The target is a Deinococcus NIF system FeS cluster assembly NifU N-terminal domain-containing protein, or possibly one domain of it: MLPETLARELIAAHSRRPHHFGALDGAPSLPLDNPGCGDRVTVWVKLDGETLHLSFEGQGCAISQASASMMADALDGKTRAEAQALSAAFHAMISGETPPGSELGELQALAGVSRLHARRKCALLAWRALDALLLDTTPG

The starting design is a 65-residue minibinder: NETPEERRLRLIAQLEAEKAALIARFIRFLKENKGSNSRDFRKRKKEFETNIILYSRFIDRLRAQ

Backbone model:
């Protein structure tokens, strides 16, 4: 569990100045929104050899935008298998199934969202788009 | 009346102090667990290391603004 000040400031920083913001030309993308709220994200995933390049665009609450920014930051340059493993760990943390682990790095800042049931969907939005794109971009 | 620059420097100082306290706790943890190689020890050691790195990286980003 990250200290409260660091966690809050990480969320604020990623929400205000998101990392990897913008389209990736020619890359597969998936836009998603949450029904009943104003959160939107579009995620791009480009496979370059064995590693991924990620970006996103979107608008909405600080949690949805910071989650997308942290996701892209953590997974850019990773393999598909590493991305799938981290996504599973993130889903488990947000659902309250597991405590945050160090493998999540900055994503640990979102651990408190598990106690805010209405906000869980905000945190997961970009990851749902990622998960779907990783299934779609299977070679062959 | 604090400027954005003054607020940024104050936040950096606060995070540096928090990081220093975390490092002090990590040093105590290592001393109290000298010779341990249990799974719990390794997990907690990694948690300290990760959090210290996260402080350092965020402070660096603030300084670069």
């Amino acid at each position: 569990m990250l200290p409260e000040t660091l966690a809050r400031e990480l969320i604020a920083a990623h929400s205000r100045r998101p990392h990897h913001f913008g389209a990736l030309d020619g890359a597969p993308s998936l836009p998603l929104d949450n029904p009943g709220c104003g959160d939107r994200v579009t995620v791009w995933v480009k496979l370059d050899g064995e590693t991924l390049h990620l970006s996103f665009e979107g608008q909405g609450c600080a949690i949805s935008q910071a989650s997308a920014s942290m996701m892209a930051d953590a997974l850019d340059g990773k393999t598909r298998a590493e991305a799938q493993a981290l996504s599973a760990a993130f889903h488990a943390m947000i659902s309250g199934e597991t405590p945050p682990g160090s493998e999540l790095g900055e994503l640990q800042a979102l651990a408190g969202v598990s106690r805010l049931h209405a906000r869980r969907k905000c945190a997961l939005l970009a990851w749902r788009a990622l998960d779907a794109l990783l299934l779609d971009t299977t070679p062959g | 009346n604090e400027t954005p620059e003054e607020r940024r420097l104050r936040l950096i100082a606060q995070l540096e102090a928090e990081k220093a306290a975390l490092i002090a706790r990590f040093i105590r943890f290592l001393k109290e667990n000298k010779g341990s190689n249990s799974r719990d020890f390794r997990k907690r050691k990694k948690e300290f290391e990760t959090n210290i790195i996260l402080y350092s990286r965020f402070i660096d980003r603030l300084r670069a603004q």

The site centres on the target helix bearing Thr5, Leu6, Glu9, Leu10 and Ala13. Around it lie the target's loop residues Leu2, Pro3 and His19, and a patch formed by Ser102, Gly105 and Glu106. The binder meets this surface with two helices.

All structures and outcomes here are computed predictions, not measurements. Each variant mutates the binder, building on the best design so far, and is compared with that design.

## Variant 1

Problem: What does Thr50Val, in helix 2, do to binding?

Solution: It is predicted to improve binding and is kept. Both side chains rest against target Ser102. Valine preserves threonine's branched shape but replaces its hydroxyl with a methyl, suggesting that this spot suits nonpolar packing.

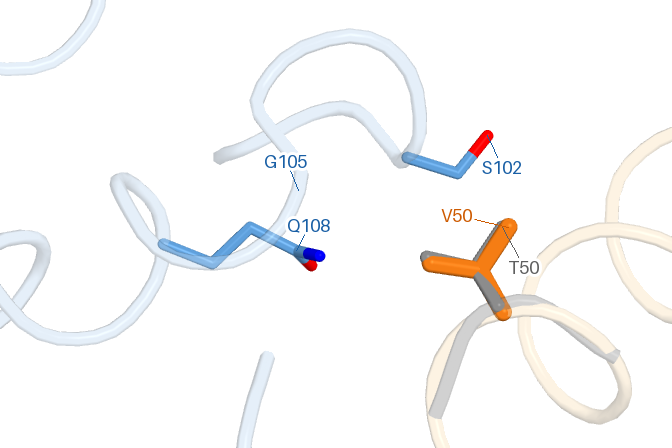
Thr50Val near target Ser102, Gly105 and Gln108, with the old side chain gray, the new one orange and target residues blue. In every panel, a dashed line is a polar contact in that particular model; the text counts only contacts that most of the models share.

## Variant 2

Problem: How does Arg61Val, late in helix 2, fare?

Solution: Predicted binding is weaker, so arginine stays. Binder Arg61 forms a salt bridge with target Glu106, whereas valine makes no lasting contact. It probably lacks both the reach and the charge to engage this polar region.

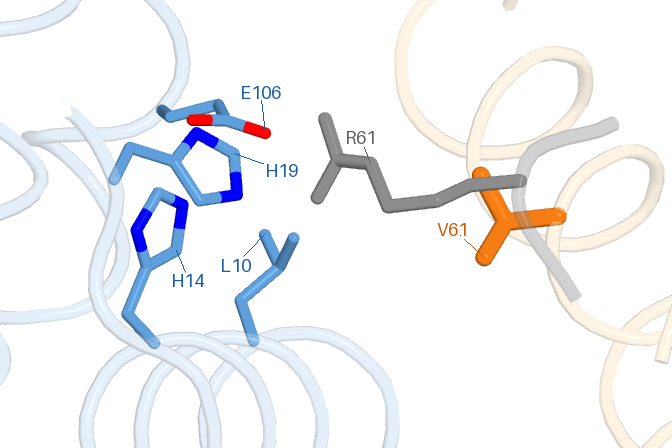
Arg61Val with target Leu10, His14, His19 and Glu106.

## Variant 3

Problem: What follows from Phe58Leu in helix 2?

Solution: Predicted binding is stronger, and the mutation carries forward. Leucine retains the contacts with target Leu6, Glu9 and Leu10 but gives up Ala13. Meanwhile, binder Arg61 leaves target Glu106 to lie against Ala13 and His14, hydrogen bonding to the latter. The smaller hydrophobic side chain may make room for this rearrangement.

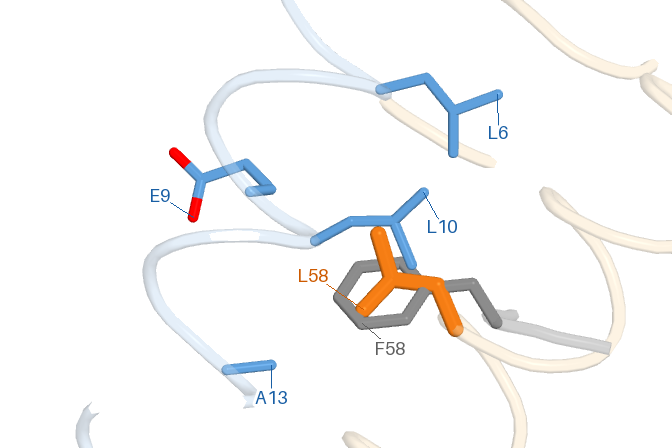
Phe58Leu with target Leu6, Glu9, Leu10 and Ala13.

## Variant 4

Problem: What is the effect of Arg7Val in helix 1?

Solution: Predicted binding is essentially unchanged, and the mutation is not kept. Binder Arg7 sits near target Arg16, another positive charge, while valine has no persistent partner. Removing that possible repulsion brings no evident benefit.

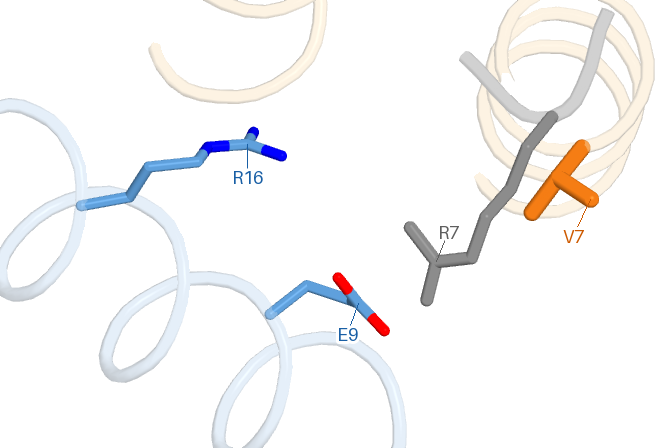
Arg7Val with target Glu9 and Arg16.

## Variant 5

Problem: How does the design respond to Glu18Thr in helix 1?

Solution: The mutation is predicted to impair binding greatly and is dropped. Binder Glu18 touches target Thr5 and hydrogen bonds to it. With threonine, the binder cannot be placed reliably, perhaps because the shorter, neutral side chain cannot maintain that bond.

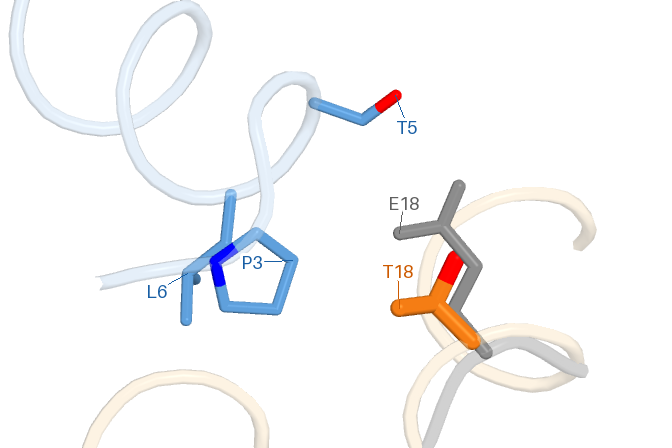
Glu18Thr laid onto the earlier design's pose, with target Pro3, Thr5 and Leu6.

## Variant 6

Problem: What happens with Tyr55Leu in helix 2?

Solution: Predicted binding is far weaker, so tyrosine remains. It lies against target Pro3 and Leu6, and without it no dependable arrangement of the complex emerges. A broad aromatic ring probably covers this nonpolar patch in a way leucine cannot.

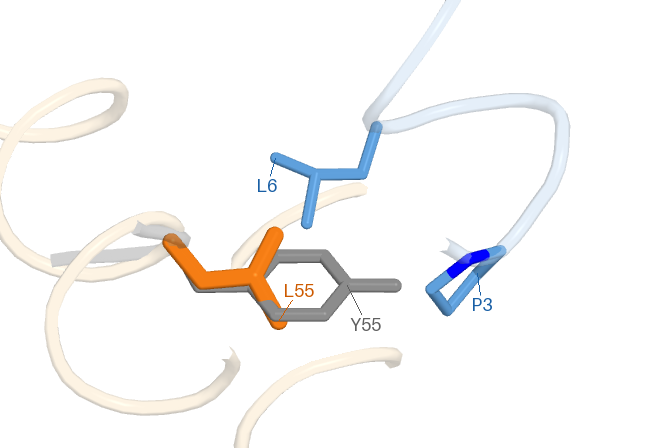
Tyr55Leu laid onto the earlier design's pose, with target Pro3 and Leu6.

## Variant 7

Problem: How does Glu18Gln, which turns an acid into an amide, perform?

Solution: It is predicted to impair binding severely and is discarded. The binder's placement becomes uncertain. Glutamine matches glutamate in length, so reach alone seems insufficient: the hydrogen bond to target Thr5 may need a charged acceptor.

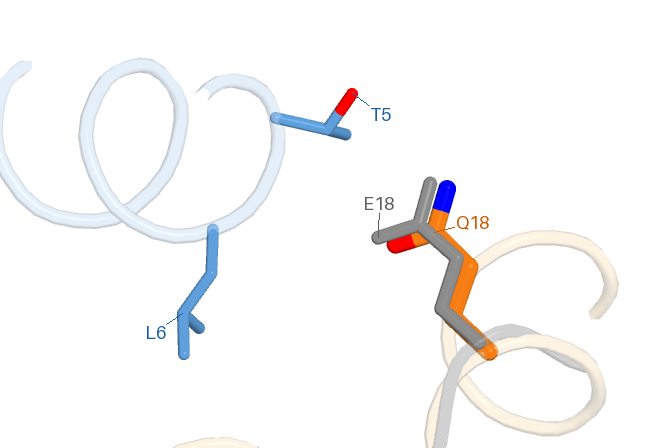
Glu18Gln with target Thr5 and Leu6.

## Variant 8

Problem: What does Leu58His do in helix 2?

Solution: Predicted binding is weaker, and leucine stays. Histidine still touches target Leu6, Glu9 and Leu10 and adds a hydrogen bond to Glu9, while binder Gln14 gains one to target Thr5. However, binder Arg61 retreats from target Ala13 and His14 to Glu106, its partner when position 58 holds phenylalanine. A ring here may obstruct the arginine, and a polar one may also suit the target's leucines poorly.

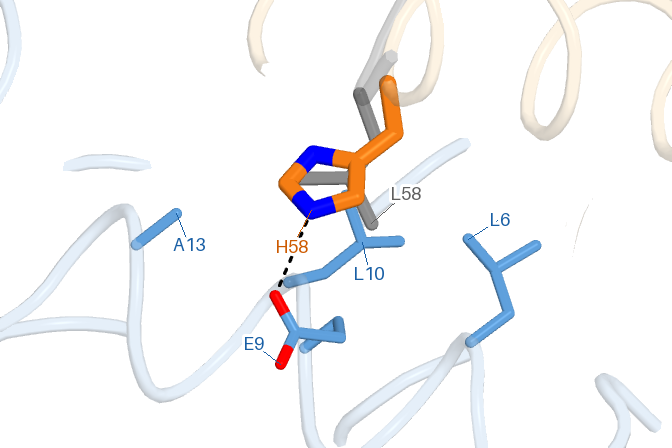
Leu58His with target Leu6, Glu9, Leu10 and Ala13.

## Variant 9

Problem: What comes of Leu11Ile in helix 1?

Solution: This mutation is predicted to improve binding and is adopted. Either isomer contacts target Glu9, but the contacts around target Thr5 shift. Binder Gln14 and Leu15 now lean on it, with Gln14 adding a hydrogen bond, while binder Glu18 keeps only its hydrogen bond. Branching nearer the backbone may adjust how helix 1 sits.

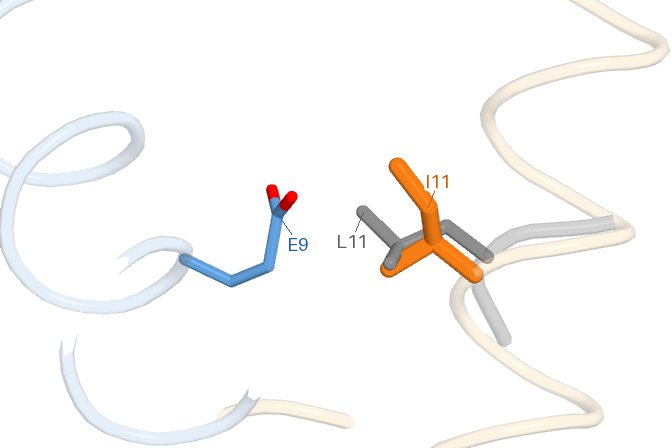
Leu11Ile with target Glu9.

## Variant 10

Problem: How does Val50Gln + Arg61Ser, both in helix 2, affect binding?

Solution: Predicted binding is much weaker, and neither mutation is kept. Glutamine stays against target Ser102 and adds a hydrogen bond, and binder Glu18 regains its packing with target Thr5. Serine, however, loses arginine's contacts with target Ala13, His14 and His19, including hydrogen bonds to both histidines. That loss is a plausible cause, though the two effects cannot be separated.

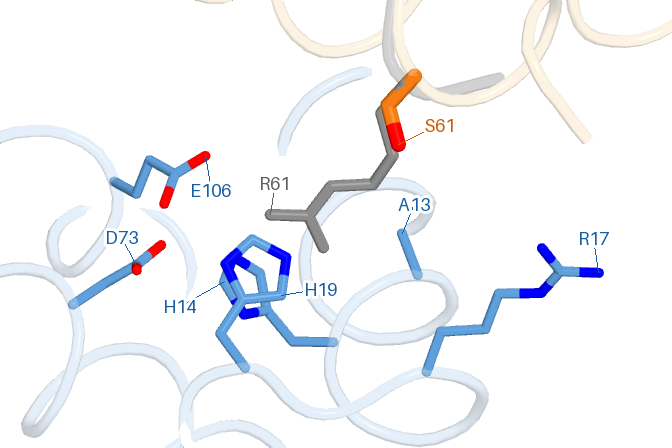
Arg61Ser with target Ala13, His14, Arg17, His19, Asp73 and Glu106.

## Variant 11

Problem: What results from Leu54Gln in helix 2?

Solution: It is predicted to impair binding sharply, so leucine is retained. Binder Leu54 nestles against target Leu2, Gly105 and Glu106, bridging two segments of the site. The variant has no clearly defined placement, possibly because burying an amide there costs its hydrogen bonds with water.

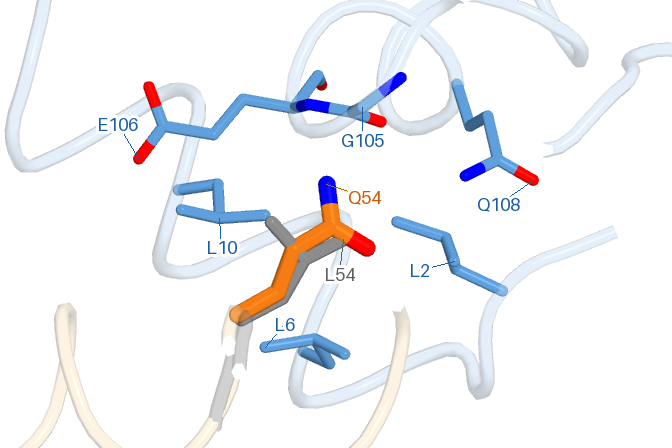
Leu54Gln laid onto the earlier design's pose, with target Leu2, Leu6, Leu10, Gly105, Glu106 and Gln108.

## Variant 12

Problem: How does Glu5Asp, early in helix 1, fare?

Solution: Predicted binding is about the same, and glutamate stays. Neither acid engages the target consistently, which probably explains why the shortening is tolerated.

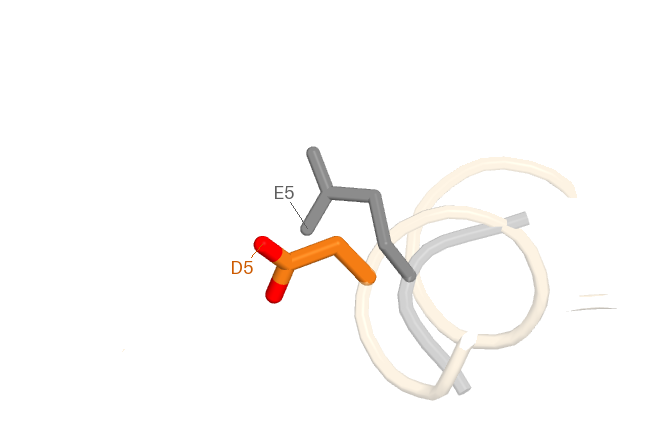
Glu5Asp, with no target residue close enough to draw.

## Variant 13

Problem: What does Arg7Gln do in helix 1?

Solution: Predicted binding holds roughly level, so arginine remains. In the best design so far, binder Arg7 forms a salt bridge with target Glu9 while lying near target Arg16. Glutamine engages neither, and the lost attraction and repulsion may offset each other.

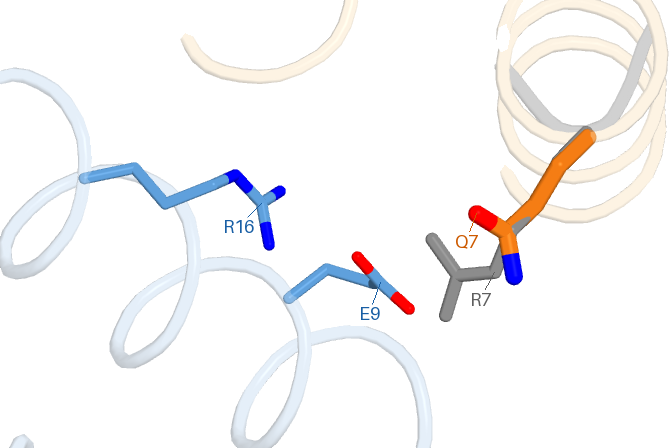
Arg7Gln with target Glu9 and Arg16.

## Variant 14

Problem: What happens with Gln14Asn + Val50Asn, one in each helix?

Solution: Together they are predicted to impair binding greatly, and both are dropped. The shorter binder Asn14 loses the hydrogen bond and packing with target Thr5. Binder Leu15 also leaves that threonine, although binder Glu18 settles against it again. At position 50, asparagine trades packing against target Ser102 for a hydrogen bond. Either mutation, or both, could be responsible.

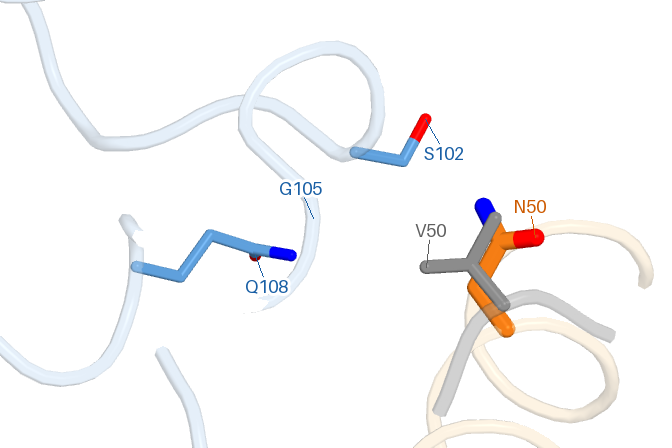
Val50Asn with target Ser102, Gly105 and Gln108.

## Variant 15

Problem: How does Leu15Phe in helix 1 perform?

Solution: Predicted binding is far weaker, and leucine stays. Leucine touches only target Thr5, while phenylalanine also reaches Leu6 and Glu9. Yet binder Gln14 loses contact with target Thr5, and binder Glu18 loses its hydrogen bond there too. The bulky ring seems to gain contact by displacing more valuable polar interactions.

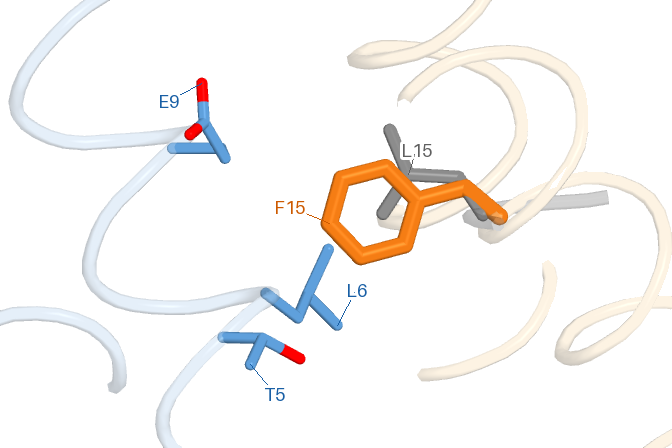
Leu15Phe with target Thr5, Leu6 and Glu9.

## Variant 16

Problem: What does Glu18Thr do now that the binder carries Ile11?

Solution: Again, predicted binding is much weaker, and glutamate is kept. The binder adopts a different pose, with position 18 hydrogen bonding to target Arg128 instead of Thr5. This supports the idea that glutamate helps locate helix 1 on the site.

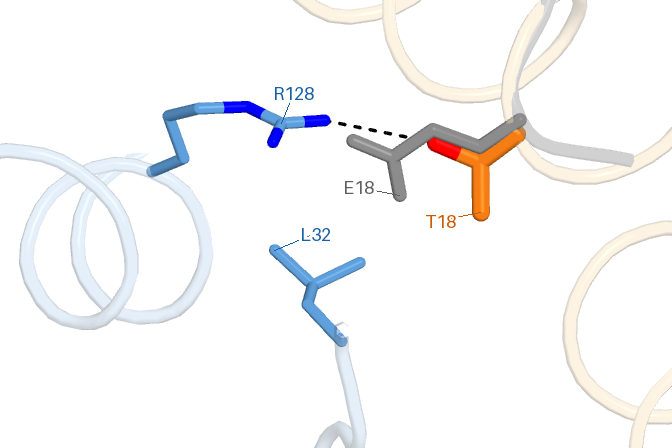
Glu18Thr with the old binder laid onto the new pose, near target Leu32 and Arg128.

## Variant 17

Problem: What is the effect of Asn51Thr + Gln65Glu, in helix 2 and the loop beyond it?

Solution: Predicted binding is stronger, and both are kept. Binder Asn51 only grazes target Leu2 and Gln108, whereas threonine sits against target Pro3. Glutamate preserves glutamine's contact with target Arg17 and adds a salt bridge to target Arg16. Closer packing and complementary charge could both help, but neither mutation is tested alone.

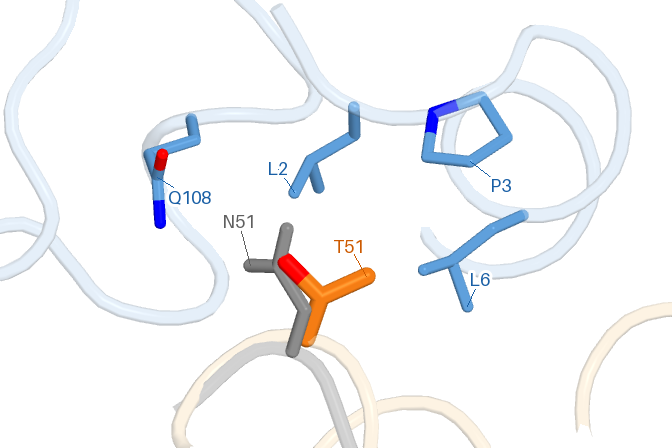
Asn51Thr with target Leu2, Pro3, Leu6 and Gln108.

## The design and its target

The best design overall carries Leu11Ile + Thr50Val + Asn51Thr + Phe58Leu + Gln65Glu. Its interface is modelled with confidence, and its predicted binding is far stronger than the starting design's.

Its sequence is: NETPEERRLRIIAQLEAEKAALIARFIRFLKENKGSNSRDFRKRKKEFEVTIILYSRLIDRLRAE

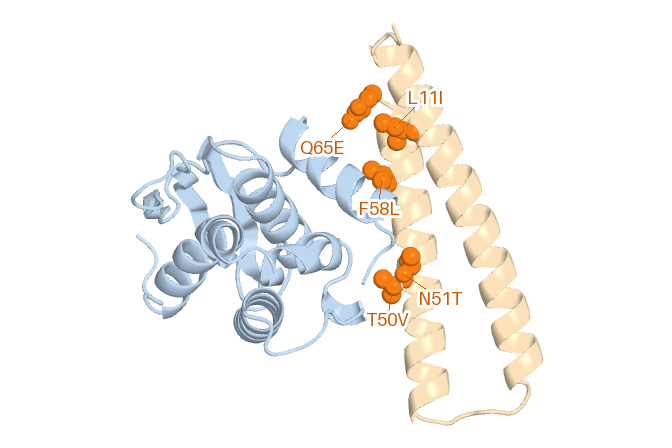
The whole final complex, with the target pale blue, the binder pale orange and side chains that differ from the start as orange spheres.

On binder helix 2, the predictions favor a hydrophobic core around target Leu6: leucine at 54, aromatic tyrosine at 55, and leucine in preference to a ring at 58. Beside this core, they favor compact, nonpolar Val50 against target Ser102 and long, hydrogen-bonding Arg61 reaching target His14 and His19. Binder Thr51 and Glu65 are favored as a pair, meeting target Pro3 and Arg16 respectively.

On helix 1, the predictions favor isoleucine at 11 against target Glu9, and hydrogen bonds to target Thr5 from a glutamate at 18 and probably a glutamine at 14. Binder positions 5 and 7 tolerate the mutations tried.

The predictions argue against replacing the acid at 18, adding an aromatic ring at 15, placing polar groups in the core, or shortening Arg61. On this target, an extra contact or hydrogen bond is not expected to strengthen binding if it disturbs these anchors.